# Side-chain swaps in a minibinder against a tick transposon protein

The surface covered by the binder ran from a largely nonpolar loop, along a tyrosine-rich helix, to a region where basic side chains surrounded an accessible leucine. It belonged to a transposon protein, or possibly one domain of it, from the tick Haemaphysalis longicornis. The binder was a three-helix miniprotein of 69 residues.

Target sequence: MRRASLPRADSPQAEFPVPVMPTYSEILSYYKATRIKFPHPHPKLQRQDQTALRSIQTNTFPHLSRLHKLYPTQYPKLCPKCNQVATLYHTAAGCHKIHKHPLTEEQWSEALCSADYDEQCRTIARAATGALETGALD

Starting binder sequence: SDLDELIELLNFFFNMVVNMLEYFSISELRQLARNFFREAMRRARSRRMRRAIRRARRRMRRFLRRAAQ

Co-folded model of the target and the binder:
Amino acid sequence: MRRASLPRADSPQAEFPVPVMPTYSEILSYYKATRIKFPHPHPKLQRQDQTALRSIQTNTFPHLSRLHKLYPTQYPKLCPKCNQVATLYHTAAGCHKIHKHPLTEEQWSEALCSADYDEQCRTIARAATGALETGALD
Amino acid sequence: SDLDELIELLNFFFNMVVNMLEYFSISELRQLARNFFREAMRRARSRRMRRAIRRARRRMRRFLRRAAQ
């Protein structure tokens, strides 16, 4: 069984197996594996914040590079503050122009894996700040 | 809750389809989405779940129409 994210078959360096369309059961399995990787949203979070945290954990929280794929004429791909690609990591944690104390990718990964209420609140707040500062929200 | 998990799964599937644009045609992705939402609808246990699935299907259809332009 091949993952949906396999490299394109036309890569000049390798002959890859043709990607296989996943079934519902395989999609559910991929989702469950991703969900187990990250802690459950803390029960003290408001429902809106629990939903936001899950979107951050699954890389679906609003950020420009994703919005550019969805709406290429409406959203730029690059961070308006520093012109790097506006990935979720960049906008939520890594941009020196957005965050006074930016996180490394390793620190961001650790924050995403935390079950601690206060750390989850900080992660949500960082992502919201980044989305607002770059125009990914509104 | 079971509804919250469904909403997360629906969002995960949407993100998967966005990433699969590199590998598959719009026609193939429309078929994948049709099959996914049909099976999700068969498994839904409540009106709220079915409503959530219909909203996700509409969002997906809008996205794939735009991607086809």
């Amino acid at each position: 069984m091949r993952r949906a994210s396999l490299p394109r078959a036309d890569s000049p360096q390798a002959e890859f197996p043709v990607p296989v369309m996943p079934t519902y059961s395989e999609i559910l399995s991929y989702y469950k594996a991703t969900r187990i990787k990250f802690p459950h949203p803390h029960p003290k979070l408001q429902r809106q914040d629990q939903t936001a945290l899950r979107s951050i954990q699954t890389n679906t929280f609003p950020h420009l590079s994703r919005l550019h794929k969805l709406y290429p004429t409406q959203y730029p791909k690059l961070c308006p503050k520093c012109n790097q690609v506006a990935t979720l990591y960049h906008t939520a944690a890594g941009c020196h122009k957005i965050h006074k104390h930016p996180l490394t990718e390793e620190q961001w990964s650790e924050a995403l894996c935390s079950a601690d209420y206060d750390e989850q609140c900080r992660t949500i707040a960082r992502a919201a700040t980044g989305a607002l500062e770059t125009g990914a929200l509104d | 809750s079971d509804l919250d998990e469904l909403i997360e799964l629906l969002n995960f599937f949407f993100n998967m389809v966005v990433n699969m644009l590199e590998y598959f045609s719009i026609s193939e992705l429309r078929q994948l989405a049709r099959n996914f939402f049909r099976e999700a609808m068969r498994r839904a246990r409540s009106r709220r779940m079915r409503r959530a699935i219909r909203r996700a299907r509409r969002r997906m259809r809008r996205f794939l129409r735009r991607a086809a332009q």

All structures, and the effect of every swap, were predicted by computation rather than measured.

In the starting model, the binder's first helix laid Leu9, Phe12, Phe13 and Met16 against the target helix bearing Ile27 and Tyr31, while its acidic residues paired with target arginines. The second helix met target Met21, Pro22 and Tyr24, and the third reached target Leu70 and Tyr71. Each mutant was made from the working design, the best binder up to that point, and compared with it. Swaps always denote binder residues.

1. With Phe14Tyr, predicted binding stayed about level. Binder Phe14, in the first helix, had rested on target Leu70, and tyrosine kept the ring while adding a hydroxyl. The mutant could not be placed reliably, so whether that contact survived was uncertain. The starting sequence remained the working design.

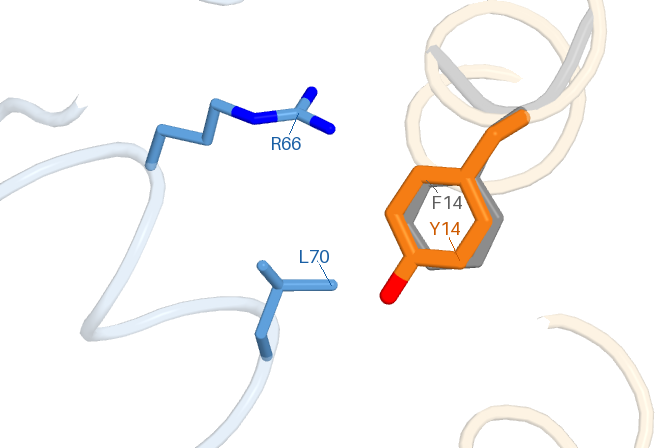
Phe14Tyr is laid onto the earlier design's pose, with the old side chain in gray, the new one in orange, and target Arg66 and Leu70 in blue. Throughout, dashed lines are the polar contacts of just the one model drawn; the text follows the consensus of the predictions, so the two can differ.

2. Once the binder acquired Phe12His+Tyr23Val+Arg43Tyr, the complex was predicted to be less stable. Binder Phe12 had lain against target Tyr30 and Tyr31, and binder Arg43 against target Tyr24, while binder Tyr23 only grazed target Pro19. No dependable pose emerged. A polar histidine may have suited the aromatic patch poorly, although its effect could not be separated from the others.

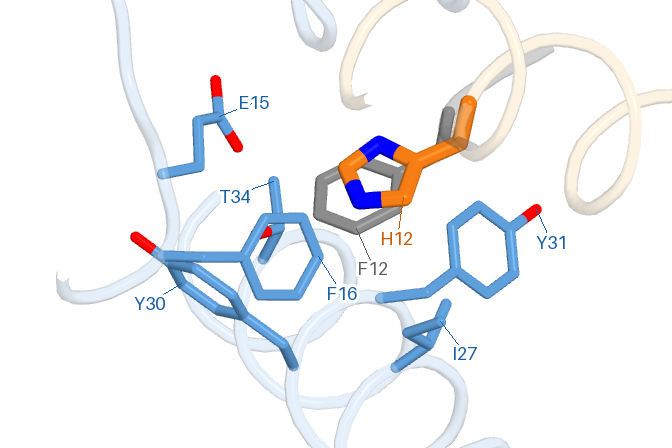
Phe12His is shown with target Ile27, Tyr30, Tyr31 and Thr34.

3. Modelled binding after Arg66Pro remained comparable. In the third helix, binder Arg66 had leaned on target Tyr71 and hydrogen-bonded to it, whereas proline made no lasting contact. That interaction, near the end of the binder, therefore seemed dispensable. The swap was not retained.

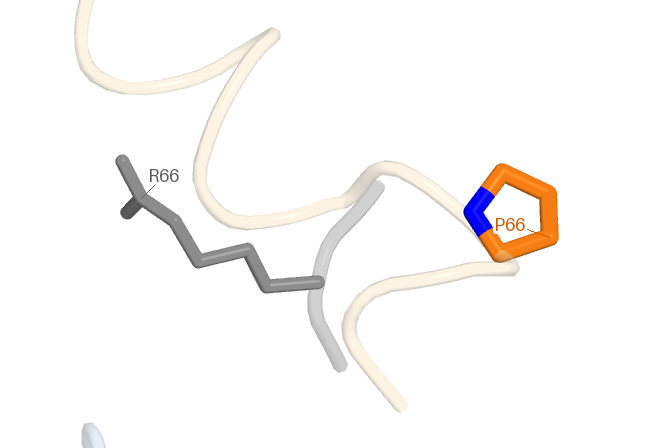
Arg66Pro is shown with the old binder laid onto the new pose and no target residue near enough to draw.

4. Relative to the working design, Met16Val did not appreciably alter the predicted association. The first-helix methionine had touched target Ile27, and the shorter valine met target Phe16 instead. One nonpolar contact may have compensated for the other, and the working design was unchanged.

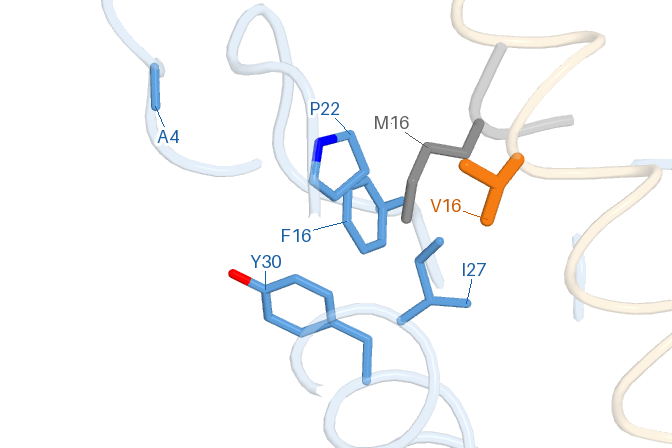
Met16Val is shown among target Phe16, Pro22, Ile27 and Tyr30.

5. The binder with Tyr23Phe+Leu32Arg+Glu39Val was expected to bind less avidly than the working design. Its second helix had set Leu32 against target Met21 and Pro22, and Glu39 against target Tyr24, while binder Tyr23 was marginal to the interface. The mutant's position was unresolved. A charge facing the nonpolar loop was a plausible cause, though not an isolated one.

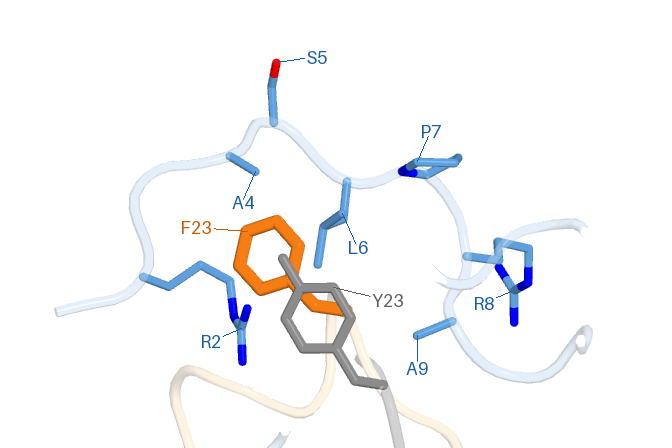
Tyr23Phe is shown near the target's amino-terminal residues, including Arg2, Leu6, Pro7 and Arg8.

6. With Phe24Tyr, predicted binding went up. From the loop after the binder's first helix, phenylalanine had contacted target Pro19, Val20 and Met21, and tyrosine kept Pro19 and Met21. Its hydroxyl might have suited a partly exposed site, but no new hydrogen bond appeared and the contacts did not explain the gain. This mutant became the working design.

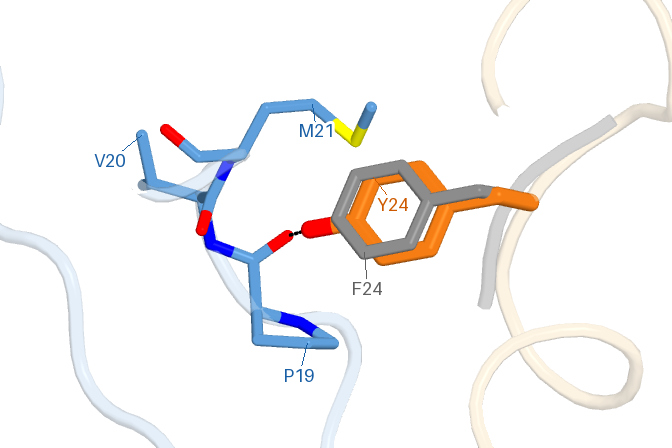
Phe24Tyr is shown beside target Pro19, Val20 and Met21.

7. On addition of Tyr23His, the complex was computed to be about as stable as before. Neither side chain, at the end of the first helix, engaged the target consistently, which probably accounted for the tolerance. Binder Glu28 settled against target Met21 without evident benefit, and the swap was set aside.

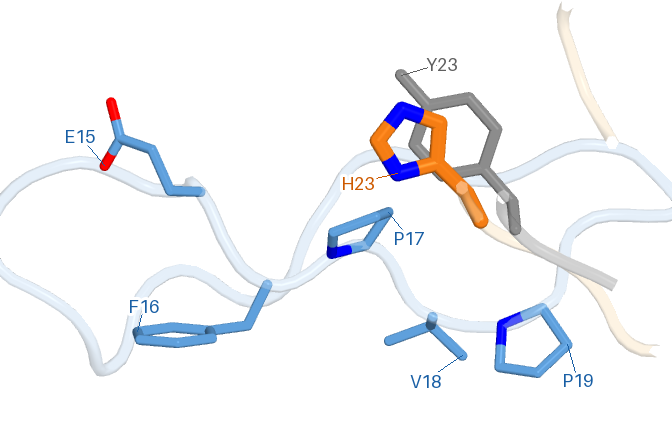
Tyr23His is shown with the target stretch from Glu15 to Pro19.

8. Predicted binding deteriorated after Met16Leu+Glu28Ala+Gln31Arg. Binder Met16 had contacted target Ile27; in the binder's second helix, Glu28 had only brushed target Met21 and Gln31 had no regular partner. The mutant had no trustworthy placement. Since valine had been tolerated at position 16, losing methionine was not a sufficient explanation, and the cause remained open.

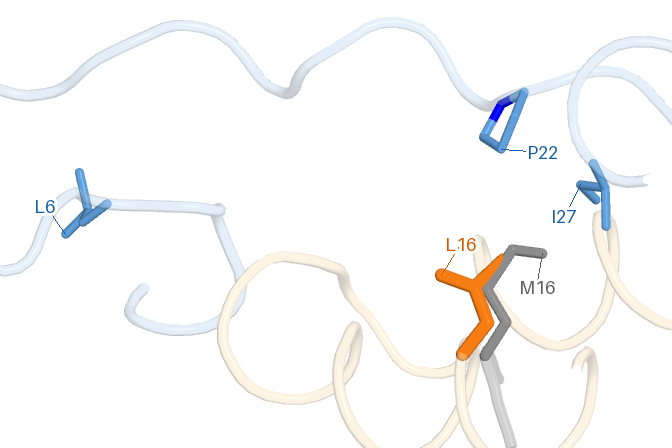
Met16Leu is shown with target Leu6, Pro22 and Ile27.

9. Compared with the working design, Asn11Pro+Met20Arg+Glu28Ala left the modelled association much the same. In the first helix, Pro11 reached target Thr60 where asparagine had made no persistent contact, while Arg20 gave up target Met21 and skimmed target Phe16 and Val18. Binder Ala28, like the glutamate, scarcely met Met21. Among other shifts, binder Phe12 gained target Thr34 and binder Glu8 lost its salt bridge to target Arg54. Gains and losses may have cancelled, and nothing was carried forward.

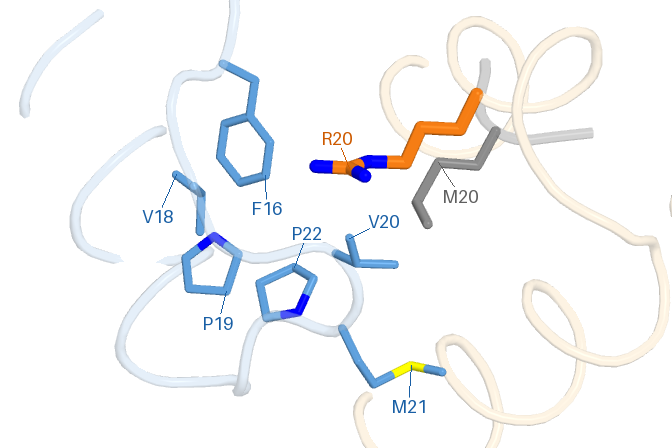
Met20Arg is shown with target Phe16 and the stretch from Val18 to Pro22.

10. The binder carrying Tyr24Trp was expected to bind about as avidly as the working design. Its loop tyrosine had lain on target Pro19 and Met21, and the larger indole spread over target Pro7, Val20, Met21 and Pro22. Binder Gln31 also reached target Met21, while binder Glu5 ceased to pack against target Arg35. Broader coverage brought no clear advantage, so tyrosine stayed.

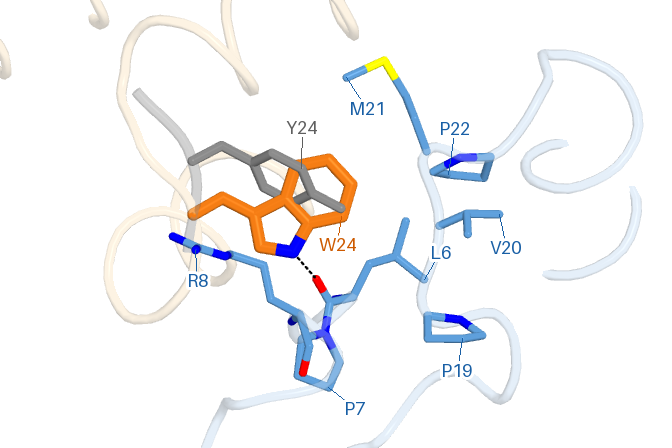
Tyr24Trp is shown with target Pro7 and the stretch from Pro19 to Pro22.

11. With Glu8Asp+Tyr23Lys+Phe63Leu, computed binding held roughly steady. The shorter binder Asp8 still touched target Tyr31 but lacked the glutamate's hydrogen bond to it and its salt bridge to target Arg54. In the third helix, Leu63 hardly reached target Leu70, which phenylalanine had covered, and binder position 23 remained free. The lost interactions appeared inessential, but the mutant was not adopted.

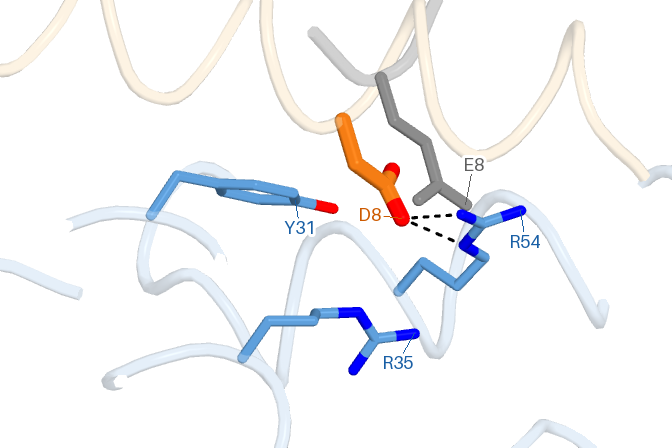
Glu8Asp is shown with target Tyr31, Arg35 and Arg54.

12. Given Asn11Arg+Met20Arg+Ala40Glu, the complex was predicted to keep about the same stability. Binder Arg11 came just within reach of target Thr51, and binder Arg20 lost the methionine's contact with target Met21. In the second helix, Glu40 hydrogen-bonded to target Tyr24, which alanine had merely grazed, and binder Arg43 bonded to it too. The hydrogen bond to target Tyr31 passed from binder Glu8 to Glu5. New polar contacts may only have offset lost packing, and the working design stood.

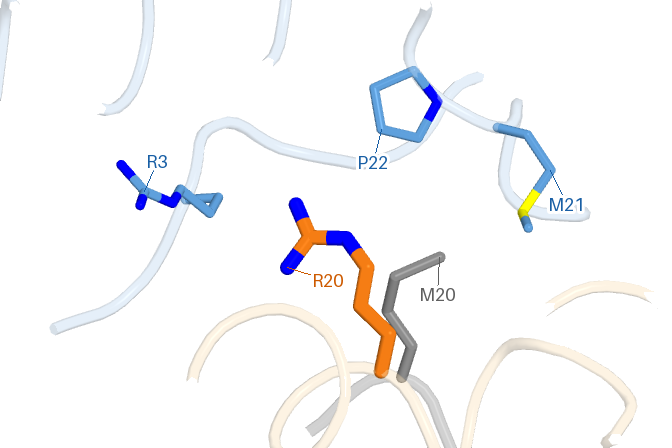
Met20Arg is shown with target Arg3, Met21 and Pro22.

13. Modelled binding worsened after Asn15Ile. From the first helix, asparagine had nestled against target Thr60 and hydrogen-bonded to target Arg66. The mutant gave no reliable structure of the complex, but an isoleucine side chain cannot form that bond. Because the swap came alone, it suggested that this site preferred a compact polar group.

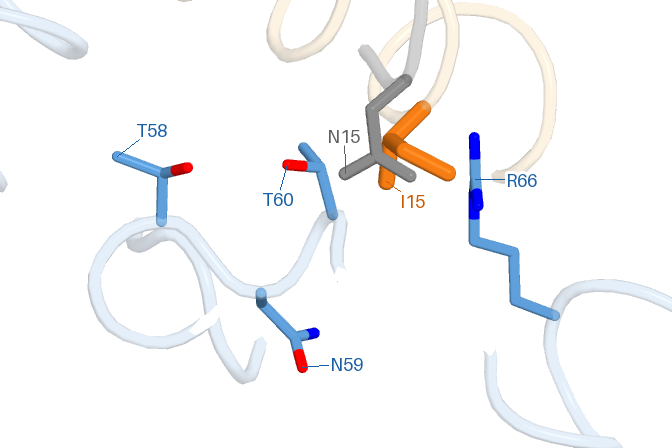
Asn15Ile is shown with target Thr58, Asn59, Thr60 and Arg66.

14. Relative to the working design, Phe14Trp+Val18Lys+Arg43Ile weakened the predicted association. Binder Phe14 and Val18 had shared target Leu70, with the valine also against target Lys69, and binder Arg43 had rested on target Tyr24. The new contacts were undetermined. Repulsion between lysines, crowding by tryptophan or loss of the arginine could each have contributed.

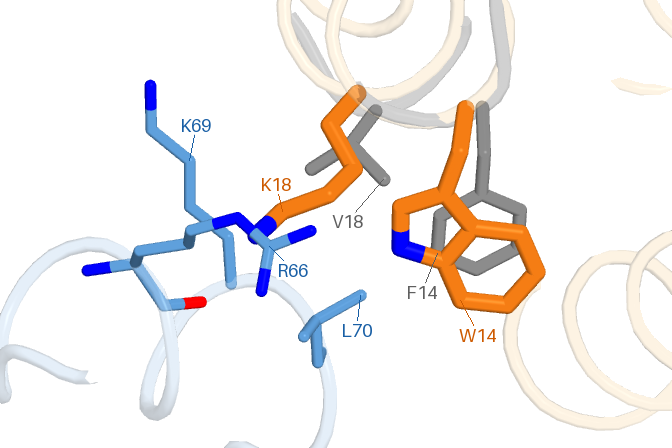
Val18Lys and Phe14Trp are laid onto the earlier design's pose beside target Arg66, Lys69 and Leu70.

15. The binder with Leu9Gly was expected to bind far less avidly than the working design. Binder Leu9 had fitted against target Leu28 and Tyr31, and without it no convincing pose was found. Glycine both removes a hydrophobic side chain and makes a helix more flexible, so the large loss probably reflected missing packing, a loosened first helix, or both.

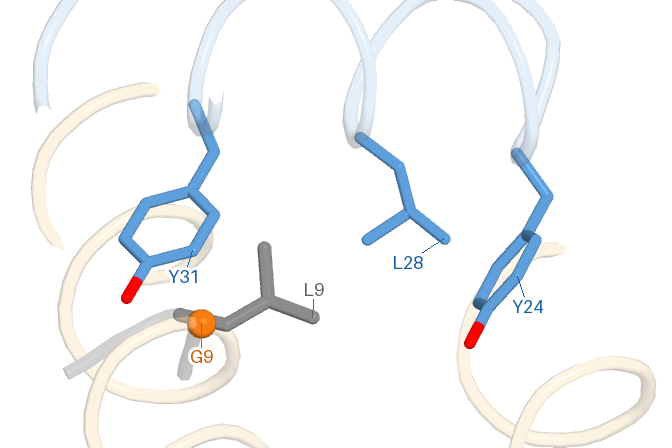
Leu9Gly is shown with target Tyr24, Leu28 and Tyr31.

16. With Phe12Ser+Asn19Trp+Leu32Val, predicted binding fell sharply. Binder Phe12 had sat among target Ile27, Tyr30 and Tyr31, binder Asn19 had hydrogen-bonded to target Lys69, and binder Leu32 had covered target Met21 and Pro22. The resulting arrangement was uncertain, but smaller residues at 12 and 32 probably stripped packing from separate patches. Both positions had also changed in earlier unfavorable mutants, though never alone.

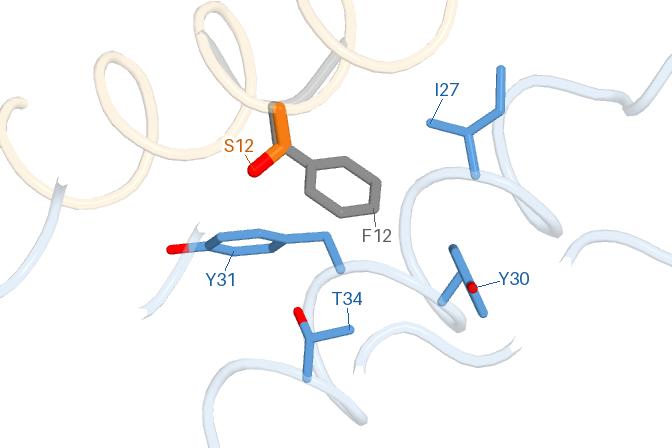
Phe12Ser is laid onto the earlier design's pose with target Ile27, Tyr30, Tyr31 and Thr34.

17. When the binder took on Asp4Tyr+Leu9Val+Glu39Phe, the modelled complex became less stable. Tyrosine removed the charge that had paired binder Asp4 with target Arg47, valine shortened the side chain facing target Leu28 and Tyr31, and phenylalanine enlarged the one on target Tyr24. No pose was secure. The result was consistent with a preference for leucine at position 9 without establishing it.

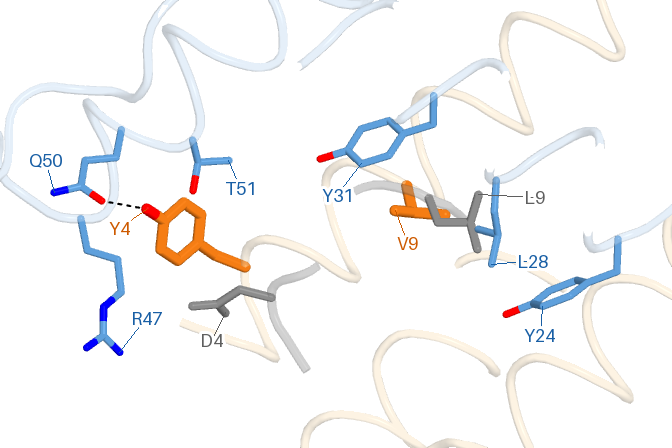
Leu9Val and Asp4Tyr are shown with target Tyr24, Leu28, Tyr31 and Arg47.

18. Computed binding declined after Leu9Glu+Phe63Ile+Arg66Lys. The binder's third helix had contacted target Leu70 through Phe63, and the Leu70 backbone and Tyr71 through Arg66. The mutant could not be positioned with confidence. As other swaps at 63 and 66 had been tolerated, the likeliest cause was a carboxylate where leucine had met target Leu28 and Tyr31.

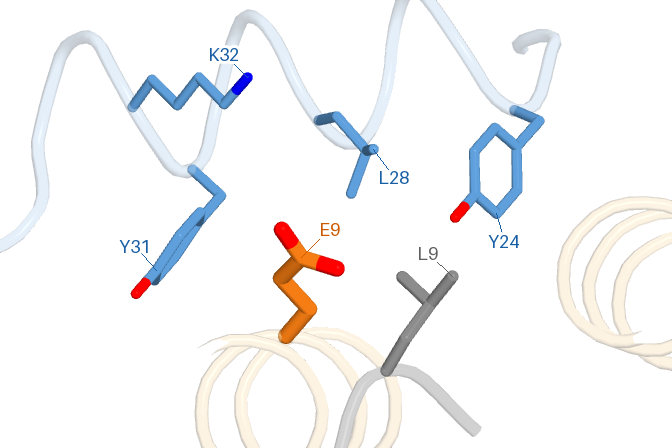
Leu9Glu is shown with target Tyr24, Leu28, Tyr31 and Lys32.

19. Relative to the working design, Leu6Val+Asn11Pro+Phe14Met greatly strengthened the predicted association. In the first helix, Leu6 and Asn11 had lacked stable partners; Val6 now brushed target Tyr24, while Pro11 lay on target Thr60 and hydrogen-bonded through its backbone to target Arg66. Binder Met14 kept the contact with target Leu70. Elsewhere, binder Glu5, Leu9 and Phe12 gained target Lys32, Ile27 and Thr34, respectively, although binder Glu8 lost its salt bridge to target Arg54 and binder Arg66 left target Tyr71. Flexible methionine may have let the helix settle more closely around the proline site. However, Asn11Pro had brought no net gain in mutant 9, and no single swap could be credited. All three were kept.

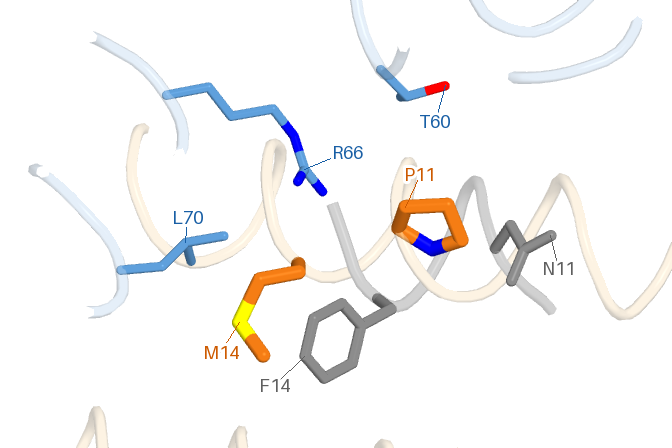
Phe14Met and Asn11Pro are shown with target Thr60, Arg66 and Leu70.

The best design overall carried Leu6Val+Asn11Pro+Phe14Met+Phe24Tyr. It was predicted to bind far better than the starting binder, and its interface was modelled with confidence.

Final binder sequence: SDLDEVIELLPFFMNMVVNMLEYYSISELRQLARNFFREAMRRARSRRMRRAIRRARRRMRRFLRRAAQ

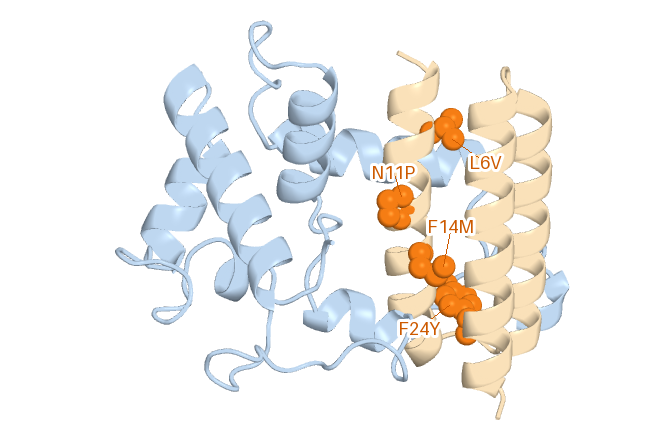
The whole final complex is shown with the target in pale blue, the binder in pale orange, and the side chains that differ from the start as orange spheres.

Taken together, the predictions favored a hydrophobic first-helix face against the target helix from Tyr24 to Thr34. Leucine at binder position 9 had the strongest support, while the case for phenylalanine at 12 rested on combined swaps. Binder Phe13 and Phe36 also contacted this helix but were never varied. Nearby, the predictions favored a hydrogen-bonding asparagine at binder position 15, facing target Arg66, and the combination of Val6, Pro11 and Met14, with the last two meeting target Thr60 and Leu70. At the target loop around Met21, they preferred tyrosine to phenylalanine at binder position 24, with tryptophan about equal to tyrosine, and more tentatively favored leucine at 32.

The changes to avoid, on these predictions, were a smaller or charged residue at binder position 9 and a nonpolar replacement such as isoleucine at 15. Less certainly, they included polar residues at 12, a shorter or charged one at 32, and lysine at 18 opposite target Lys69. Binder positions 8, 20, 23, 63 and 66 each accepted some substitution, and added contacts at the margins did not by themselves improve predicted binding.